A binder aimed at the side of a helix has to solve two chemical problems at once: fitting closely over small, nonpolar side chains while accommodating the long, charged ones around them. This site on very short patch repair endonuclease presents that mixture, with alanines and a leucine set among arginines and glutamates, and a strand nearby.

The target sequence: MADVHTPEQRSFNMSRVKSKDTKPELMVRKFLHAHGFRYKLHDNTLPGKPDIVLPKYKTVIFVHGCFYHGHEGCRYFVVPKTRTEWWLNKINGNRLRDAANNARISEANWRIVTVFECELKPKSRQLTLQNLLGLLKPIST

The starting binder, a nanobody: QVQLVESGGGLVQAGGSLRLSCAASGFTLSSYDTYWYRQAPGKEREWVAAIVSGYSGGEYADSVKGRFTISRDNAKNTVYLQMNSLKPEDTAVYYCYVHSLYNYWGQGTQVTVSA

Modelled complex:
């Protein structure tokens, strides 16, 4: 049974969501759940395996780390001074792959929302999540 | 106001070349990822090329690899698509697109490749 080897870690991860939610993906999923959105994870039918998929709204959400996805102009994207060329090649490869995946998802007429982790820090979090809500729910009044 | 304006389209013979431009106003292009898409009459829009912020390299759809080159001139706030060895199947309206939270599209420029 494959699950026997990992059930402790999977169960432990789920229980830790309540005590401390430091993962930006979990924060976004919690917000969506609290506002009544149904979503799915790990949709292998879409390029790039979006973090969150909302089929009712034809929308995918990526939650990107600022370092590995090269969030230009962000204070959390600082290229290491050691092995600089190696890191730049790695990061730029990720960014080009992100762009290619975004392009293919858009060809399939999905809306793409990208949230960088810095946008979920305490000072920006409420605005970021309210903007996300506005993209998903039309103004009812 | 944010605006993207494509130019450089036209009529060209098969095997020829064109350079498309996407000029931005109201924001700095180099801070964002920029994409070229195209749409032929009666067909779905398809991706052509992308250039990411902070890097001069590009990514390309298989149908155009080796023939098209995307580049950016930060001083002119403009992204280019150099199209070489053009084929009739490259005939389409070409759109510039900037991926951001609000997604910006240009109005398009027509490219027609005659046999």
């Amino acid at each position: 049974m494959a699950d026997v080897h990992t059930p402790e870690q999977r169960s432990f991860n789920m229980s830790r969501v309540k005590s401390k939610d430091t993962k930006p993906e979990l924060m976004v999923r919690k917000f969506l759940h609290a506002h009544g959105f149904r979503y799915k994870l790990h949709d292998n039918t879409l390029p790039g395996k979006p973090d969150i998929v909302l089929p009712k709204y034809k929308t995918v959400i990526f939650v990107h780390g600022c370092f590995y996805h090269g969030h230009e102009g962000c204070r959390y994207f600082v290229v290491p001074k050691t092995r600089t060329e190696w890191w730049l090649n790695k990061i730029n490869g990720n960014r080009l792959r992100d762009a290619a995946n975004n392009a293919r998802i858009s060809e399939a007429n999905w809306r793409i929302v990208t949230v960088f982790e810095c946008e979920l820090k305490p000072k920006s979090r409420q605005l970021t999540l309210q903007n996300l809500l506005g993209l998903l729910k039309p103004i009812s009044t | 106001q944010v605006q993207l304006v494509e130019s450089g389209g036209g009529l060209v013979q098969a095997g020829g070349s064109l350079r498309l431009s996407c000029a931005a106003s109201g924001f700095t292009l180099s801070s964002y990822d920029t994409y070229w898409y195209r749409q032929a009459p009666g067909k779905e829009r398809e991706w052509v090329a992308a250039i990411v912020s902070g890097y001069s390299g590009g990514e390309y759809a298989d149908s155009v690899k080796g023939r098209f080159t995307i580049s950016r001139d930060n001083a002119k706030n403009t992204v280019y698509l150099q199209m070489n060895s053009l084929k009739p199947e490259d005939t389409a309206v070409y759109y510039c697109y900037v991926h951001s939270l609000y997604n910006y599209w240009g109005q398009g420029t027509q490219v027609t490749v005659s046999a």

Every structure and binding effect here is inferred by computation, not observed in an experiment. Residues are numbered sequentially along each chain, without an antibody numbering scheme.

At the start, the binder's Y35 in CDR1 and framework residues Y37 and W47 cover a helical stretch comprising target A99, A100, A103 and E107. In CDR2, V52, S53 and Y55 meet target N92, R95 and L96, while H99 in CDR3 reaches target I112 and T114.

The first variant is H99->N + L101->G, and the model reports greatly impaired binding. Binder H99 had rested against target I112 and hydrogen-bonded to T114, while L101 had no steady contact. The variant cannot be placed reliably on the target, so there are no new contacts to explain the loss. The starting design stays.

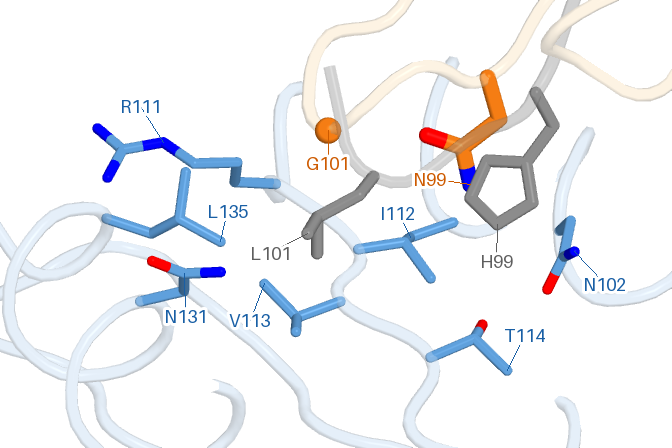
H99->N + L101->G near target I112, T114 and L135, with old side chains in gray, new ones in orange and target residues in blue. The close-ups each come from a single predicted structure, whose polar contacts are dashed; the text goes by what most predictions agree on, which may be fewer bonds.

Carrying G57->L + H99->N + L101->G + N103->Q, the binder is predicted to bind better than the starting design. Its N99 hydrogen-bonds to the backbone of target I112, and G101 and Q103 graze target L135 and R111, respectively. Binder L57 only brushes target L96, as the glycine did. Since the changes at 99 and 101 fared badly as a pair, L57, Q103 or both seem to make the difference, though their light contacts do not show how. All four changes are kept.

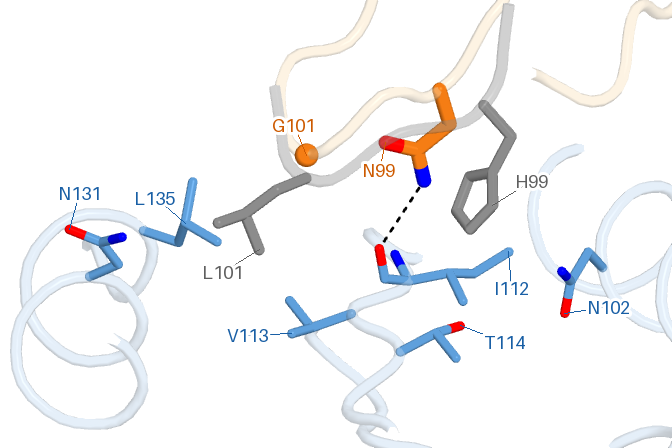
The H99->N + L101->G part of this variant, beside target I112, T114 and L135.

With G54->Y + G58->R, the modelled complex appears far less stable than that of the best design so far. Binder G54 had lightly touched target E72 and R95, and G58 had skimmed L96. No dependable binding arrangement remains. CDR2 may need the small size or backbone freedom of glycine at one or both positions, and both glycines stay.

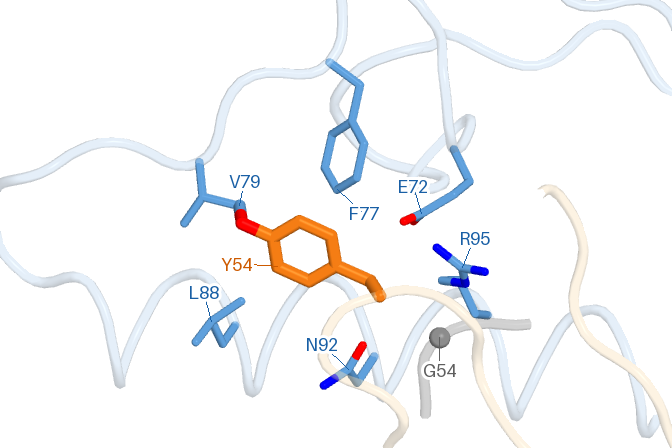
G54->Y among target E72, F77, N92 and R95.

For Y35->H + Y55->N, we'd expect much weaker binding than for the best design so far. Binder Y35 had covered target A99, N102 and A103, and Y55 had leaned on N92. Smaller, more polar replacements plausibly give up packing surface, but the variant's placement is too uncertain to blame either one. Neither is kept.

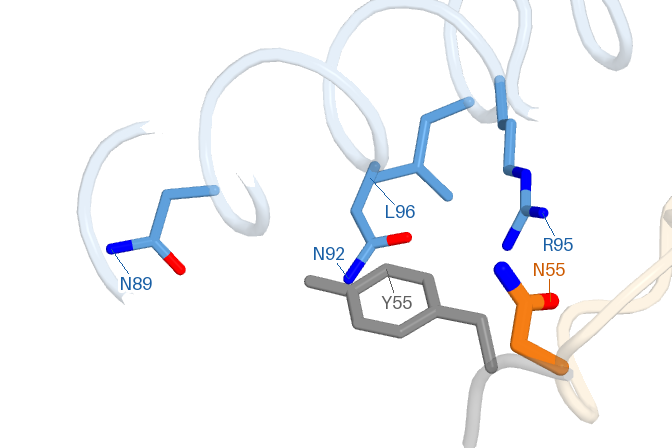
Y55->N beside target N92, R95 and L96.

Introducing S53->W + E59->V into the binder raises its predicted affinity. W53 keeps the backbone hydrogen bond to target R95, loses serine's other bond to that residue, and lies against target H71 and E72. Binder position 59 trades a glutamate against target L96 for a valine against A100, a natural nonpolar pairing. Although binder W47 no longer packs against target E107, this becomes the best design so far.

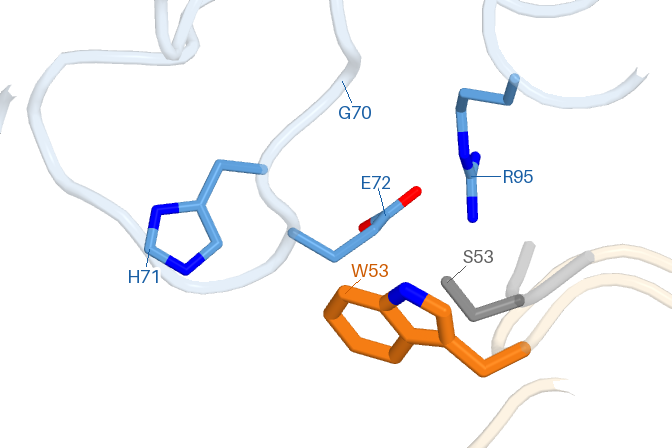
S53->W with target H71, E72 and R95.

The model's verdict on A50->L is severely impaired binding. Binder A50, in CDR2, had only just reached target A99, and with leucine no reliable complex emerges. A light contact need not mean spare room, and the larger side chain probably crowds the helix. Alanine stays.

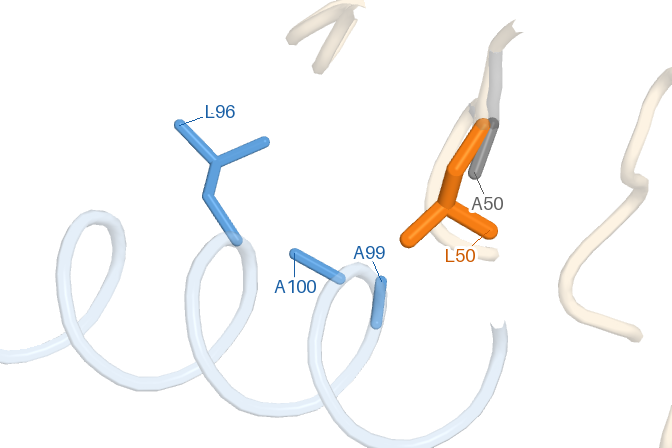
A50->L, laid onto the earlier design's pose, near target L96, A99 and A100.

With W53->S, the binder improves on the best design so far in computed binding. The restored serine gives up packing against target H71 and E72 but keeps the backbone hydrogen bond to R95. The contacts alone do not explain the gain, but the tryptophan appears dispensable. Serine is carried forward, leaving E59->V as the sole survivor of the earlier pair and the apparent source of its benefit.

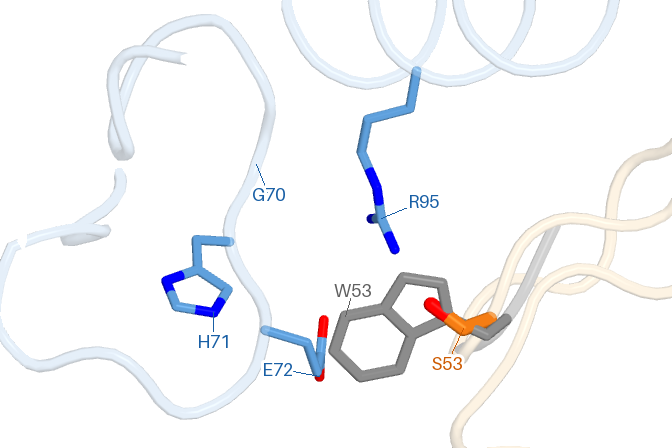
W53->S with target H71, E72 and R95.

When the binder carries V52->R + G54->Y, the predicted complex looks much less stable than that of the best design so far. Binder V52 had nestled against target R95 and L96, with G54 grazing R95, and the variant finds no convincing fit. An arginine beside target R95 could bring both crowding and charge repulsion. However, G54->Y also featured in an earlier large loss and could be responsible. Both are dropped.

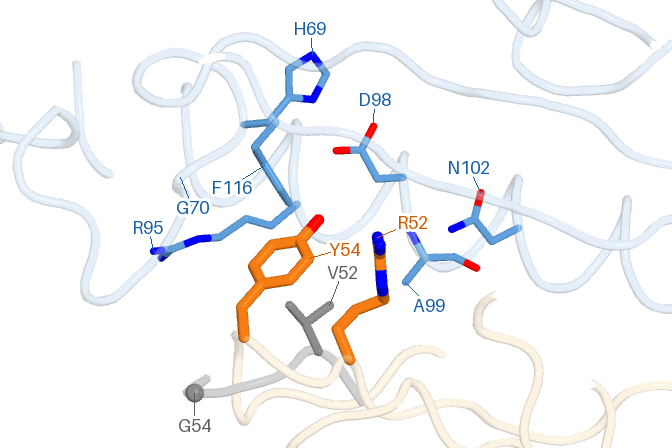
V52->R + G54->Y near target H69, R95, D98 and A99.

Binding by the V59->E + N99->Y variant is expected to fall far below that of the best design so far. Binder V59 had contacted target L96 and A100, and N99 had bonded to the I112 backbone. The new geometry is uncertain, but a charge beside a nonpolar patch and a bulky ring replacing a small amide could each be costly. V59 and N99 remain.

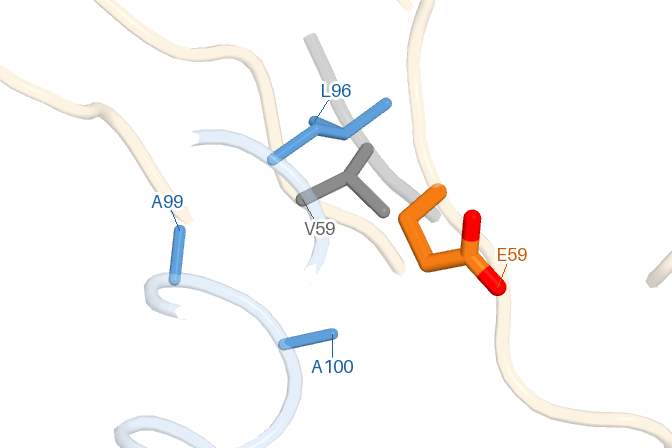
V59->E facing target L96, A99 and A100.

Introducing N99->F alone sharply lowers predicted affinity. The phenylalanine lies against target I112 and V113, but the hydrogen bond to the I112 backbone disappears, as does the packing of binder Q103 against target R111. This strand seems to favor a compact polar partner over added nonpolar surface, so asparagine stays.

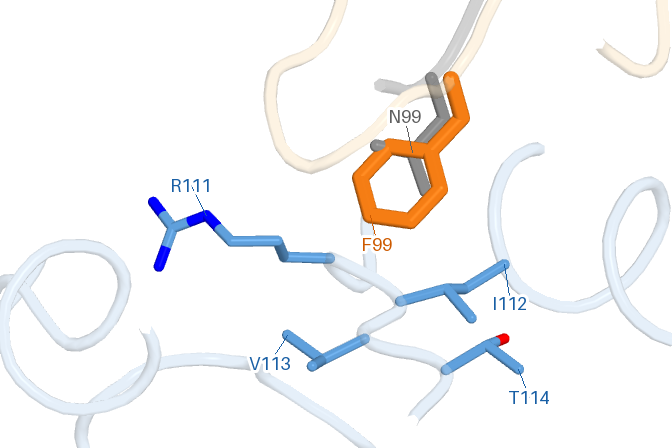
N99->F along target R111, I112, V113 and T114.

For Y55->L, the model returns improved binding. Tyrosine had contacted target N92 and L96, whereas leucine sits against N92 and R95, and binder L57 now settles onto L96. The smaller, still nonpolar side chain may let CDR2 fit the helix more closely. This is now the best design so far.

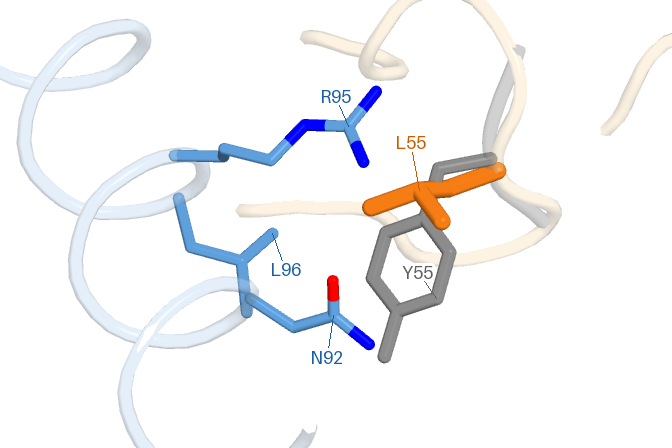
Y55->L beside target N92, R95 and L96.

Carrying D33->H + Y35->V + L57->S + Y97->Q, the binder is predicted to bind far more weakly than the best design so far. Its Y35 and L57 had packed against target A103 and L96, respectively, while D33 skimmed A99 and Y97 skimmed S106. No trustworthy placement results. Lost nonpolar packing is a plausible cause, but the four changes cannot be separated, and none is kept.

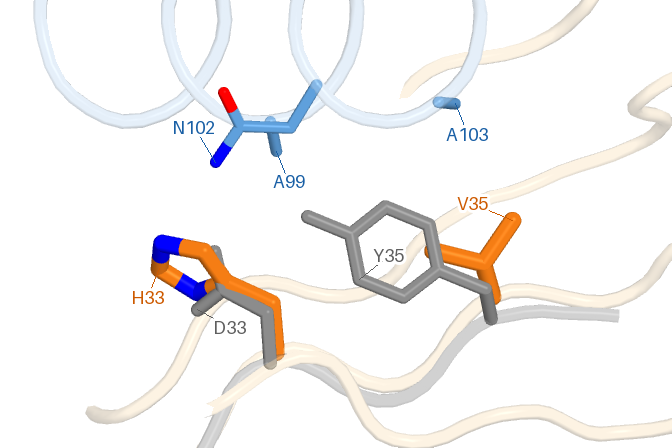
Y35->V + D33->H near target A99, N102 and A103.

With Q103->D, the computed complex appears less stable than that of the best design so far. Binder Q103 had rested against target R111, which the shorter aspartate hardly reaches. Opposite charges look attractive on paper, but reach seems to matter more here, consistent with the lack of steady contact from the original, similarly short asparagine. Glutamine stays.

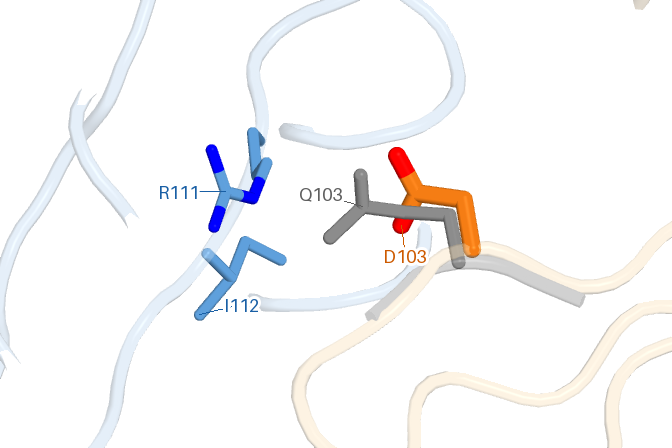
Q103->D next to target R111 and I112.

For Y35->F, we'd expect binding on par with the best design so far. Phenylalanine preserves the contact with target A103 and adds one with N102, suggesting that the tyrosine hydroxyl contributes little. With no clear gain, tyrosine is retained.

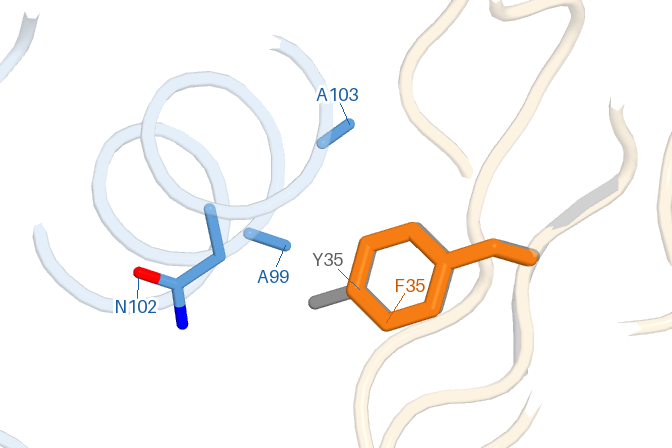
Y35->F over target A99, N102 and A103.

Putting Y35->I into the binder lowers its modelled affinity. Isoleucine still meets target A103, so a lost partner is not the explanation. Given that phenylalanine is tolerated, a flat ring probably covers this part of the helix better than a branched chain. Tyrosine stays again.

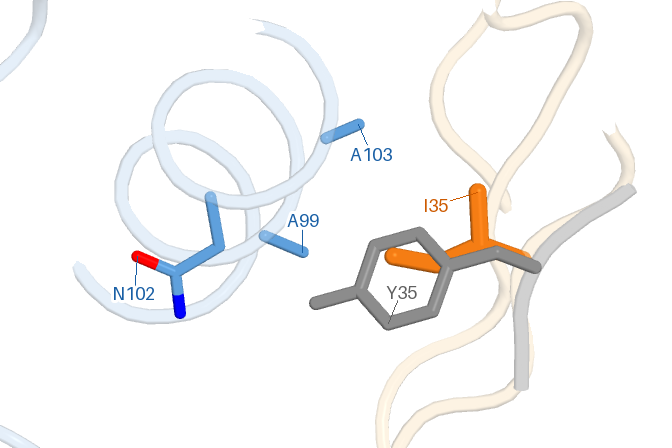
Y35->I over target A99, N102 and A103.

The overall best design carries Y55->L + G57->L + E59->V + H99->N + L101->G + N103->Q. It is predicted to bind far better than the start, with a confidently modelled interface.

Its sequence: QVQLVESGGGLVQAGGSLRLSCAASGFTLSSYDTYWYRQAPGKEREWVAAIVSGLSLGVYADSVKGRFTISRDNAKNTVYLQMNSLKPEDTAVYYCYVNSGYQYWGQGTQVTVSA

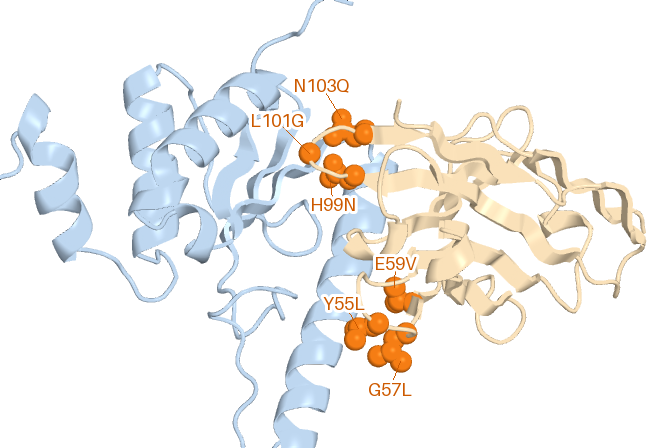
The whole final complex, with the target in pale blue, the binder in pale orange and side chains that differ from the start as orange spheres.

Against this target, the predictions favor aromatic cover over the helix's alanines. Binder Y35, Y37 and W47 converge on target A103, and position 35 accepts tyrosine or phenylalanine. In CDR2 they favor medium-sized nonpolar side chains, with V52, L55, L57 and V59 spread across target N92, R95, L96 and A100. A small serine suffices at binder position 53 for the backbone hydrogen bond to target R95.

Beyond that patch, the preference turns more polar. Framework R45 hydrogen-bonds to target S106 and N109. CDR3 does best with asparagine at 99 to bond to the target's I112 backbone and glutamine at 103 to reach R111, while binder Y102 covers target L135.

The predictions argue against extra bulk at binder positions 50 and 53, phenylalanine at 99, glutamate at 59, aspartate at 103 and isoleucine at 35. Large replacements for binder V52, G54 and G58 also look risky, though that evidence comes only from combined changes.